Mutating an antibody against the molybdopterin synthase catalytic subunit

The target is the molybdopterin synthase catalytic subunit from Luteolibacter.

Target sequence: MHIEIHFTFESIQRPAANFPNREIGTELEFQGIVRELENGRALQGLQYEAYEPMARQVLAKHFAELAQIHPCESVIFIHRLGWVPVGEASLYIRVLSAHRGEALSFLAESVNRLKLDVPIWKQVKEP

Starting antibody Fv, numbered sequentially along each chain: VH: EVQLVESGGGLVQPGGSLRLSCAASGFTVDDYVIHWVRQAPGKGLEWVAGIYLYVDFTYYADSVKGRFTISADTSKNTAYLQMNSLRAEDTAVYYCARAPLKGPLILEYWGQGTLVTVSS VL: DIQMTQSPSSLSASVGDRVTITCRASQDINRNLAWYQQKPGKAPKLLISWASSLQSGVPSRFSGSGSGTDFTLTISSLQPEDFATYYCQQTKELPATFGQGTKVEIK

The predicted pose of the binder on its target:
Amino acid sequence: MHIEIHFTFESIQRPAANFPNREIGTELEFQGIVRELENGRALQGLQYEAYEPMARQVLAKHFAELAQIHPCESVIFIHRLGWVPVGEASLYIRVLSAHRGEALSFLAESVNRLKLDVPIWKQVKEP
Amino acid sequence: EVQLVESGGGLVQPGGSLRLSCAASGFTVDDYVIHWVRQAPGKGLEWVAGIYLYVDFTYYADSVKGRFTISADTSKNTAYLQMNSLRAEDTAVYYCARAPLKGPLILEYWGQGTLVTVSS
Amino acid sequence: DIQMTQSPSSLSASVGDRVTITCRASQDINRNLAWYQQKPGKAPKLLISWASSLQSGVPSRFSGSGSGTDFTLTISSLQPEDFATYYCQQTKELPATFGQGTKVEIK
Repeated sequence: MHIEIHFTFESIQRPAANFPNREIGTELEFQGIVRELENGRALQGLQYEAYEPMARQVLAKHFAELAQIHPCESVIFIHRLGWVPVGEASLYIRVLSAHRGEALSFLAESVNRLKLDVPIWKQVKEP
Repeated sequence: EVQLVESGGGLVQPGGSLRLSCAASGFTVDDYVIHWVRQAPGKGLEWVAGIYLYVDFTYYADSVKGRFTISADTSKNTAYLQMNSLRAEDTAVYYCARAPLKGPLILEYWGQGTLVTVSS
Repeated sequence: DIQMTQSPSSLSASVGDRVTITCRASQDINRNLAWYQQKPGKAPKLLISWASSLQSGVPSRFSGSGSGTDFTLTISSLQPEDFATYYCQQTKELPATFGQGTKVEIK
């Protein structure tokens, strides 16, 4: 499986549609979008921080394990760091596979593992 | 209640080896990142190594890379620091500590420390 | 690596004094700073995270401020139990790095 893990401080750019072979039948894309919170306040964005070396290793381990369970051809993971305004993506994941079932399962479990233990976190800029 | 207890410190000659243990209670060692931090006599704090056993993540300070190995054993709920090729500058009290899985490296729980002395 | 420099190295103060300790980072760390208290023969104790967030159970006479490269720990009215060594730590990147420490002694 081809694994790409990227961190950026700029707006996420959708990766080019360069498929590794002609057996690809599914392109699944996911974006996590920063939303306005409802605790009586409108937020303008979120500050994202990470330990990039640790985050890479934890993500790479999870993707390698998930590839054994849900065989896919490629995953591209992009997380934006720094200030991310409301309405903009903080997270992008693209999964390529021959059939949709593997890609759907791989993506769902990837998001669950990201939330569990990957050292990427957010802070509200104002209390 | 969360507790961390270090053991295995002692006197060792330069070039020697020593294995430290960090016994955890009140939590499962592979559910958190376990860290080692050391403090030379009369000196400040120095981070040494960290392990997240669930995904086989380890990370080391440059000062100890290639000489120290951090590990953990879930069946004993214990983390370890194997220290090889010891030098006089490795003399310190060694603490183990627990940090949250997600978030900045903030050391909320500490053991009592174990003294390692590297001397002829 | 991010270098952390504390000032002063030591200070003498009386009970009731206002004490200020500073910490400088070698590069912008936003508010990624923690403060620890350490008494002789004991492990460090976390006081403050995110430059200014007081940990549960820490007395309100402790406060932290700053962002970017310059940070301050303040004890508004020093108590007998506050005579200790204080360390700052940057939490922005690995490896974690600490200031050299500030020893607060009885005058």

All structures and binding outcomes here are computed predictions, with no measurements behind them.

1. Light Arg31, in CDR-L1, has no steady contact with the target. What is the likely effect of isoleucine in its place? Result: Likely a gain in binding. Ile31 rests against target Gln123, which also gains a hydrogen bond from light Asn32. A compact hydrophobic side chain may settle there more readily than a long, charged one. This mutant becomes the running best.

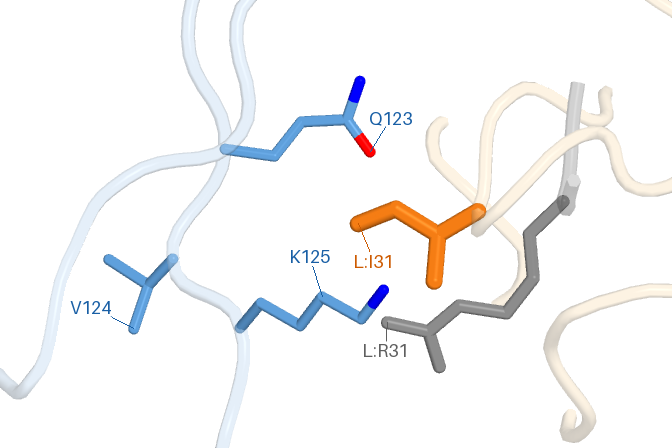
Isoleucine (orange) in place of light Arg31 (gray), with target Gln123, Val124 and Lys125 (blue). In every panel, a dashed line is a polar contact in that particular model; only those that persist from model to model count as bonds in the text.

2. Neighboring light Asn30 hydrogen-bonds to target Gln123. Will the target be bound less tightly with serine in its place? Result: Yes, less tightly, by prediction. Serine also bonds to Gln123, so the contacts do not explain the loss. Asn30 stays.

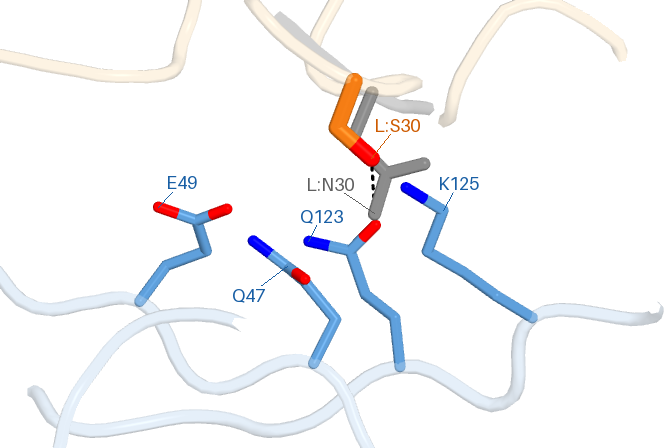
Serine in place of light Asn30, with target Gln47, Glu49, Gln123 and Lys125.

3. Does lysine in place of light Asn30, the same partner of target Gln123, strengthen, weaken or preserve binding? Result: Weakens it, by this estimate. Lysine gives up that hydrogen bond and only grazes target Gln47 and Glu49, while light Lys92 loses its salt bridge to Glu49. Lysine may be too long to bond where asparagine does. The mutation is dropped.

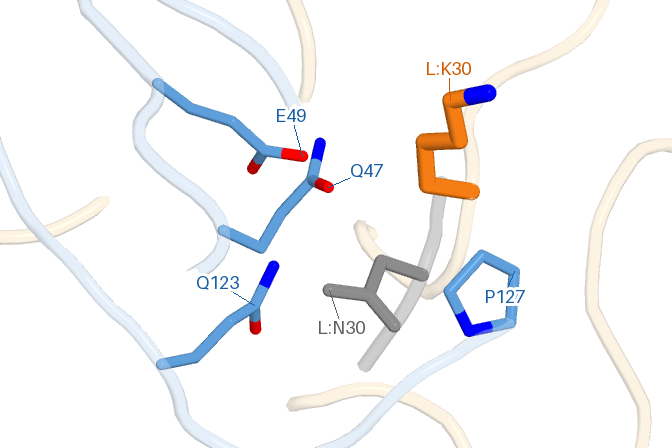
Lysine in place of light Asn30, with target Gln47, Glu49 and Gln123.

4. Heavy Phe57, in CDR-H2, lies against Met54 and Gln57 on a target helix. Does asparagine in its place damage binding? Result: It does; predicted binding suffers greatly. The complex cannot be modelled with confidence, so no new contacts can be described. A small polar group plausibly fails to replace the ring's broad surface against methionine. Phe57 stays.

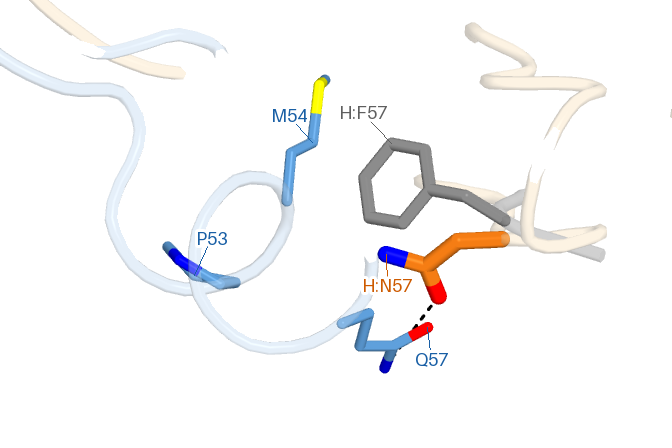
Asparagine in place of heavy Phe57, with target Pro53, Met54 and Gln57.

5. Heavy Gly103, in CDR-H3, just brushes target Tyr51, Pro119 and Trp121. With histidine in its place, would the complex be more or less stable? Result: About equally stable, as computed. Histidine leans on Trp121, and heavy Pro104 reaches target Met54 and Pro119, but heavy Tyr52 loses its hold on target Asp117. The gains and losses may cancel. The running best is unchanged.

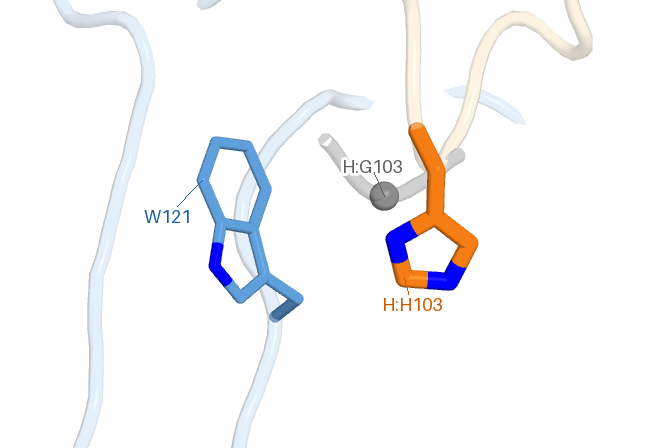
Histidine in place of heavy Gly103, with target Trp121.

6. Heavy Phe57 touches target Met54 and Gln57, and light Ile31 touches target Gln123. What is the likely effect of tyrosine in place of Phe57 together with valine in place of Ile31? Result: Likely no real change. Both keep those contacts, and tyrosine adds target Pro53. Each mutation conserves the side chain's character, which may explain the tie. Neither is carried forward.

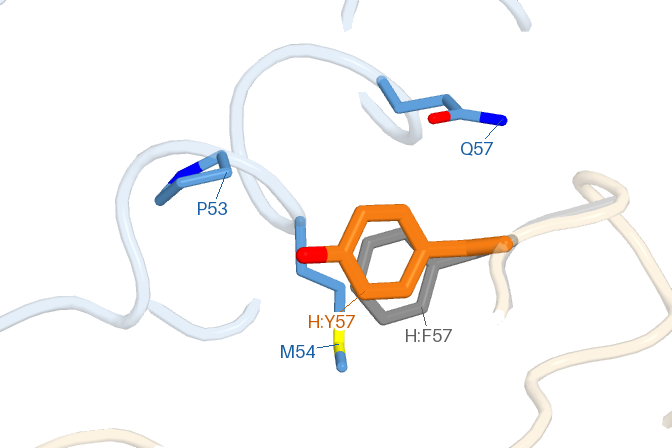
Tyrosine in place of heavy Phe57, with target Pro53, Met54 and Gln57.

7. In CDR-H2, heavy Tyr54 hydrogen-bonds to target Glu65, while heavy Phe57 covers target Met54 and Gln57. Do histidine in place of Tyr54 and serine in place of Phe57 strengthen, weaken or preserve binding? Result: They weaken it, by this estimate. Histidine bonds to target Asp117 instead, and heavy Tyr52 loses its bond there. Serine touches Met54 and bonds to Gln57. Losing the ring at 57 is a plausible cause, but the two effects cannot be separated. Both mutations are dropped.

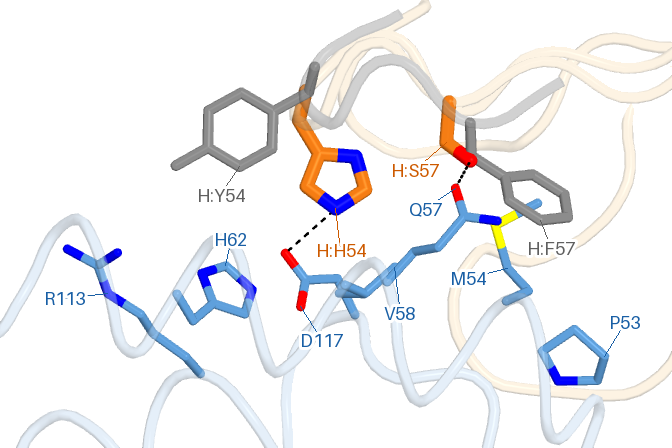
Histidine in place of heavy Tyr54 and serine in place of heavy Phe57, with target Met54, Gln57, His62 and Asp117.

8. Heavy Leu105, in CDR-H3, sits against target Tyr51 and makes a backbone hydrogen bond to it. Does tyrosine in place of Leu105 damage binding? Result: It does not; predicted binding improves. The backbone bond goes, but the new ring spans target Tyr51 and Met54, and heavy Phe57 now meets Tyr51 too. The larger side chain probably fills this hydrophobic patch better. This mutant becomes the running best.

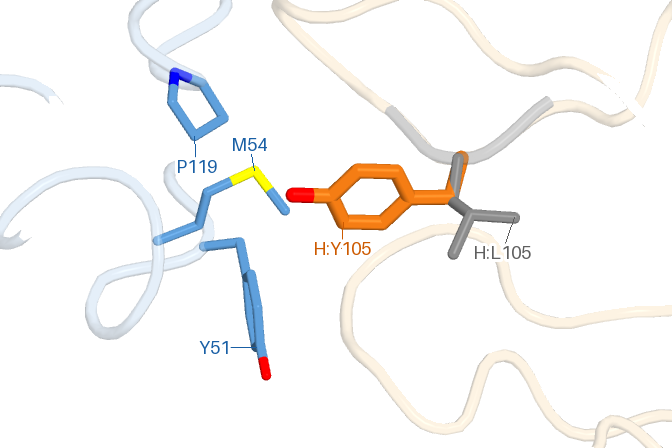
Tyrosine in place of heavy Leu105, with target Tyr51, Met54 and Pro119.

9. Heavy Val55 contacts target Gln57, Val58 and Lys61, heavy Gly103 skims target Pro119 and Trp121, and light Ile29 grazes target Glu49. With threonine in place of Val55, tyrosine in place of Gly103 and leucine in place of Ile29, would the complex be more or less stable? Result: Less stable, as modelled. Threonine keeps Gln57 and Val58 but loses Lys61, tyrosine meets Trp121 as heavy Pro104 leaves it, and leucine makes no lasting contact. No single mutation can be blamed, and the running best stands.

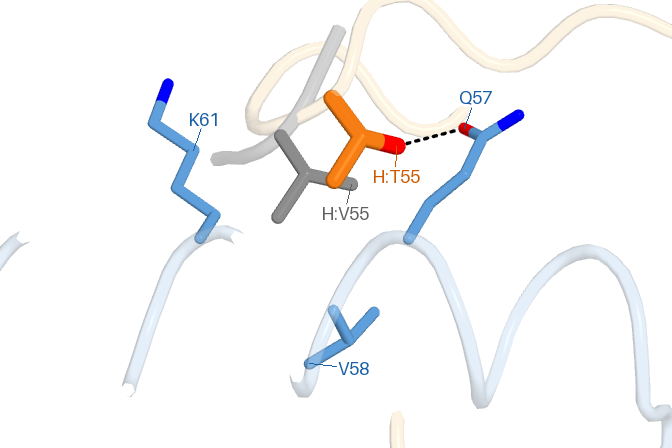
Threonine in place of heavy Val55, with target Gln57, Val58 and Lys61.

10. Light Asn30 now hydrogen-bonds to both Glu49 and Gln123 of the target. What is the likely effect of serine in its place in this setting? Result: Likely no real change. Serine keeps only the Glu49 bond, while heavy Lys102 regains one to the backbone of target Ile120. Comparison with mutant 2 suggests that serine's cost depends on the rest of the interface. Asn30 stays.

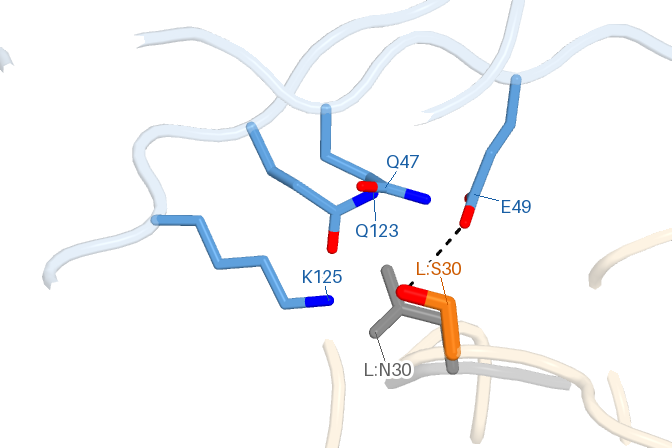
Serine in place of light Asn30, with target Gln47, Glu49, Gln123 and Lys125.

11. Heavy Leu101, in CDR-H3, rests on target Asp117, and light Leu94, in CDR-L3, on target Tyr51. Will the target be bound less tightly with arginine in place of Leu101 and phenylalanine in place of Leu94? Result: No, more tightly, by prediction. Arginine lies along target Leu116 and Asp117, and phenylalanine reaches target Met54 as well as Tyr51. A positive charge near aspartate and a broader ring could each help, though neither is tested alone. Both join the running best.

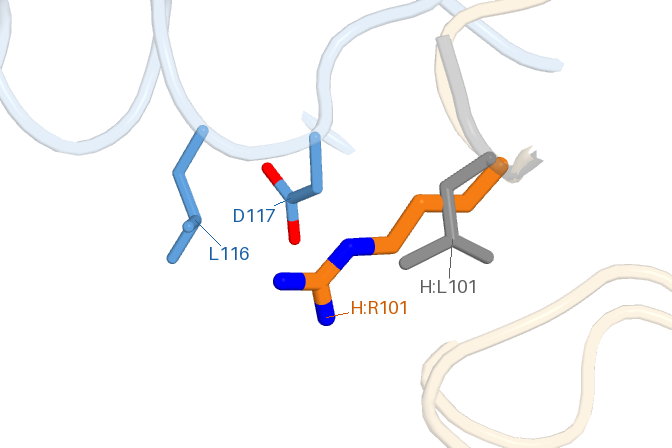
Arginine in place of heavy Leu101, with target Leu116 and Asp117.

12. Heavy Ile34, in CDR-H1, has no steady target contact, while heavy Tyr105 spans target Tyr51 and Met54. Do methionine in place of Ile34 and phenylalanine in place of Tyr105 damage binding? Result: They do; predicted binding suffers. The new methionine stays off the target. Phenylalanine gains a backbone hydrogen bond to Tyr51 but loses Met54, and heavy Phe57 slips off Tyr51. Thinner coverage of this patch may be responsible, though the pairing leaves that uncertain. Neither mutation is kept.

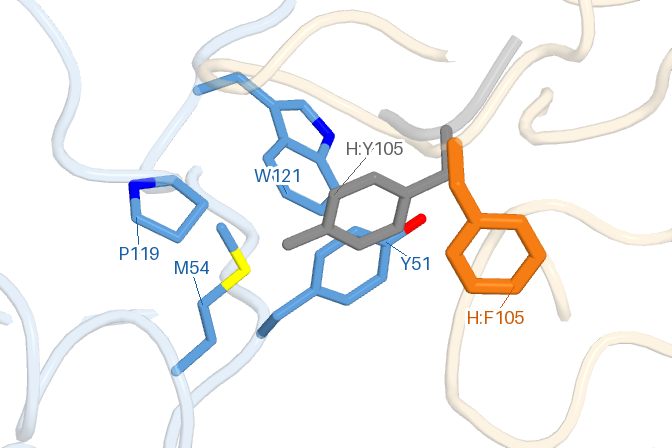
Phenylalanine in place of heavy Tyr105, with target Tyr51, Met54, Pro119 and Trp121.

13. Heavy Phe57 lies against target Tyr51 and Met54. Does leucine in its place strengthen, weaken or preserve binding? Result: Weakens it greatly, by this estimate. Leucine touches target Met54 and Gln57 but misses Tyr51, and heavy Tyr54 loses its hold on target Lys61. Together with the asparagine and serine mutants, this suggests that the position needs an aromatic ring, and that hydrophobicity alone is insufficient. Phe57 stays.

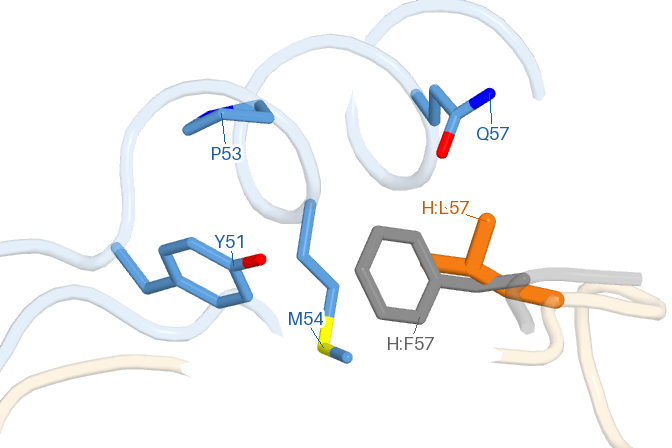
Leucine in place of heavy Phe57, with target Tyr51, Pro53, Met54 and Gln57.

14. Heavy Tyr105 still bridges target Tyr51 and Met54. With phenylalanine in its place as the only mutation, would the complex be more or less stable? Result: Far less stable, as computed. Again the backbone bond to Tyr51 appears, the Met54 contact goes, and heavy Phe57 leaves Tyr51. With these neighbors, the hydroxyl may help position the ring. The contacts do not clearly explain why the loss exceeds that of mutant 12. Tyr105 stays.

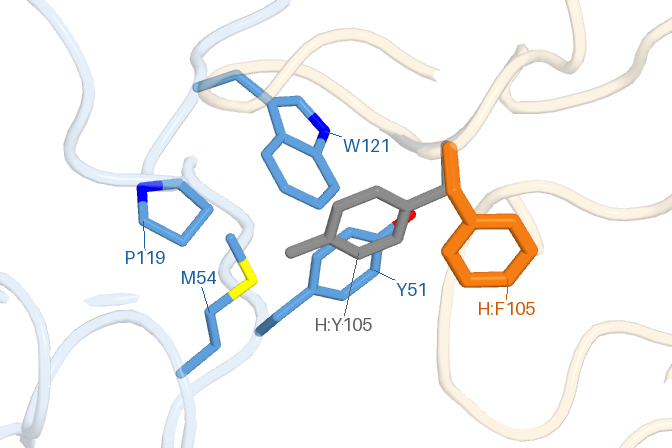
Phenylalanine in place of heavy Tyr105, with target Tyr51, Met54, Pro119 and Trp121.

15. Heavy Phe57 and Tyr105 both touch target Tyr51 and Met54, while heavy Gly103 skims target Pro119 and Trp121. What is the likely effect of tyrosine in place of Phe57, tyrosine in place of Gly103 and phenylalanine in place of Tyr105? Result: Likely a gain in binding. Tyr57 hydrogen-bonds to Tyr51 and covers it along with target Pro53, Met54 and Gln57. Tyr103 leans on Trp121, and Phe105 keeps Tyr51. Heavy Pro104 shifts from Trp121 to Met54 and Pro119, and heavy Arg101 forms a salt bridge with target Asp117. These contacts may compensate for what Phe105 gives up, but the credit belongs to the combination. All three mutations enter the running best.

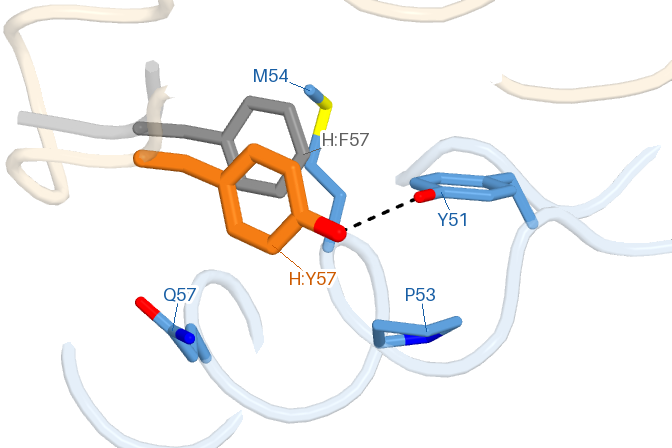
Tyrosine in place of heavy Phe57, with target Tyr51, Pro53, Met54 and Gln57.

16. Heavy Arg101 pairs with target Asp117, and light Trp50, in CDR-L2, lies against target Trp121 and Gln123. Will the target be bound less tightly with lysine in place of Arg101 and valine in place of Trp50? Result: No, about equally tightly, by prediction. Lysine keeps the salt bridge, valine has no steady contact, and heavy Lys102 gains a backbone hydrogen bond to Trp121. Either positive side chain seems to serve, and the light-chain tryptophan appears dispensable in this pairing. Neither mutation is adopted.

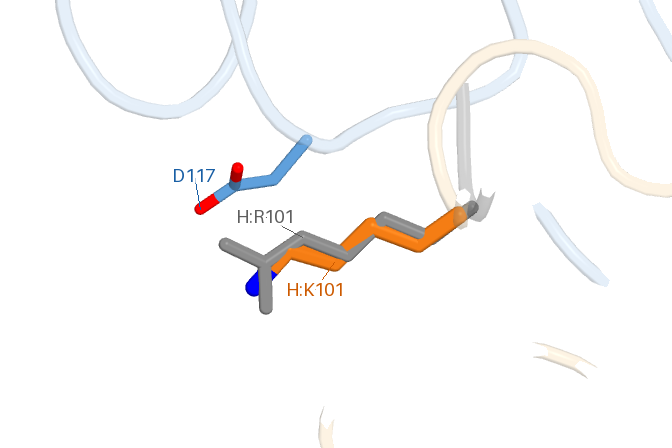
Lysine in place of heavy Arg101, with target Asp117.

17. Heavy Tyr59, in CDR-H2, only brushes target Tyr51, while heavy Pro104 sits against target Met54 and Pro119. Do lysine in place of Tyr59 and asparagine in place of Pro104 strengthen, weaken or preserve binding? Result: They preserve it, by this estimate. Lysine stays at the fringe of Tyr51, and asparagine only lightly touches the proline's partners, suggesting that neither original side chain is essential here. The running best is unchanged.

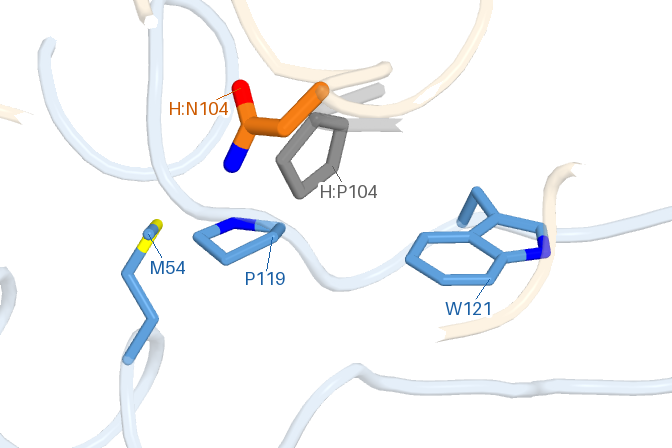
Asparagine in place of heavy Pro104, with target Met54, Pro119 and Trp121.

The best design overall is mutant 15, which has a confidently modelled interface and is predicted to bind far better than the start. It carries forward heavy Tyr57, Arg101, Tyr103 and Phe105, and light Ile31 and Phe94.

Final sequence: VH: EVQLVESGGGLVQPGGSLRLSCAASGFTVDDYVIHWVRQAPGKGLEWVAGIYLYVDYTYYADSVKGRFTISADTSKNTAYLQMNSLRAEDTAVYYCARAPRKYPFILEYWGQGTLVTVSS VL: DIQMTQSPSSLSASVGDRVTITCRASQDININLAWYQQKPGKAPKLLISWASSLQSGVPSRFSGSGSGTDFTLTISSLQPEDFATYYCQQTKEFPATFGQGTKVEIK

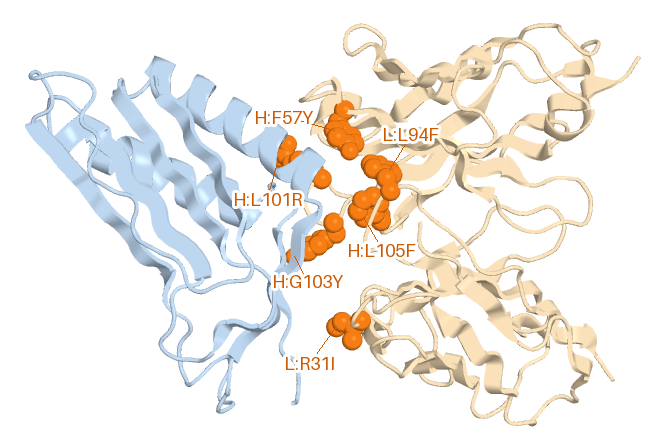
The final complex, with the target pale blue, the antibody pale orange and side chains that differ from the start as orange spheres.

The predictions favor aromatic rings around target Tyr51 and Met54, supplied by heavy 57, heavy 105 and light 94. Heavy 57 does best with phenylalanine or tyrosine. Heavy 105 favors tyrosine over leucine, and phenylalanine succeeds there only alongside tyrosines at heavy 57 and 103, the latter resting on target Trp121.

Around that center, the favored designs place a positive side chain at heavy 101 beside target Asp117, and retain heavy Lys102, never mutated here, bonding to the nearby target backbone. Heavy Tyr54 and Val55 line the target helix around Lys61. Near target Glu49 and Gln123, the predictions favor a branched hydrophobic residue at light 31 flanked by hydrogen-bonding asparagines. They argue against nonaromatic residues at heavy 57, lysine at light 30, and removing the hydroxyl of heavy Tyr105 on its own.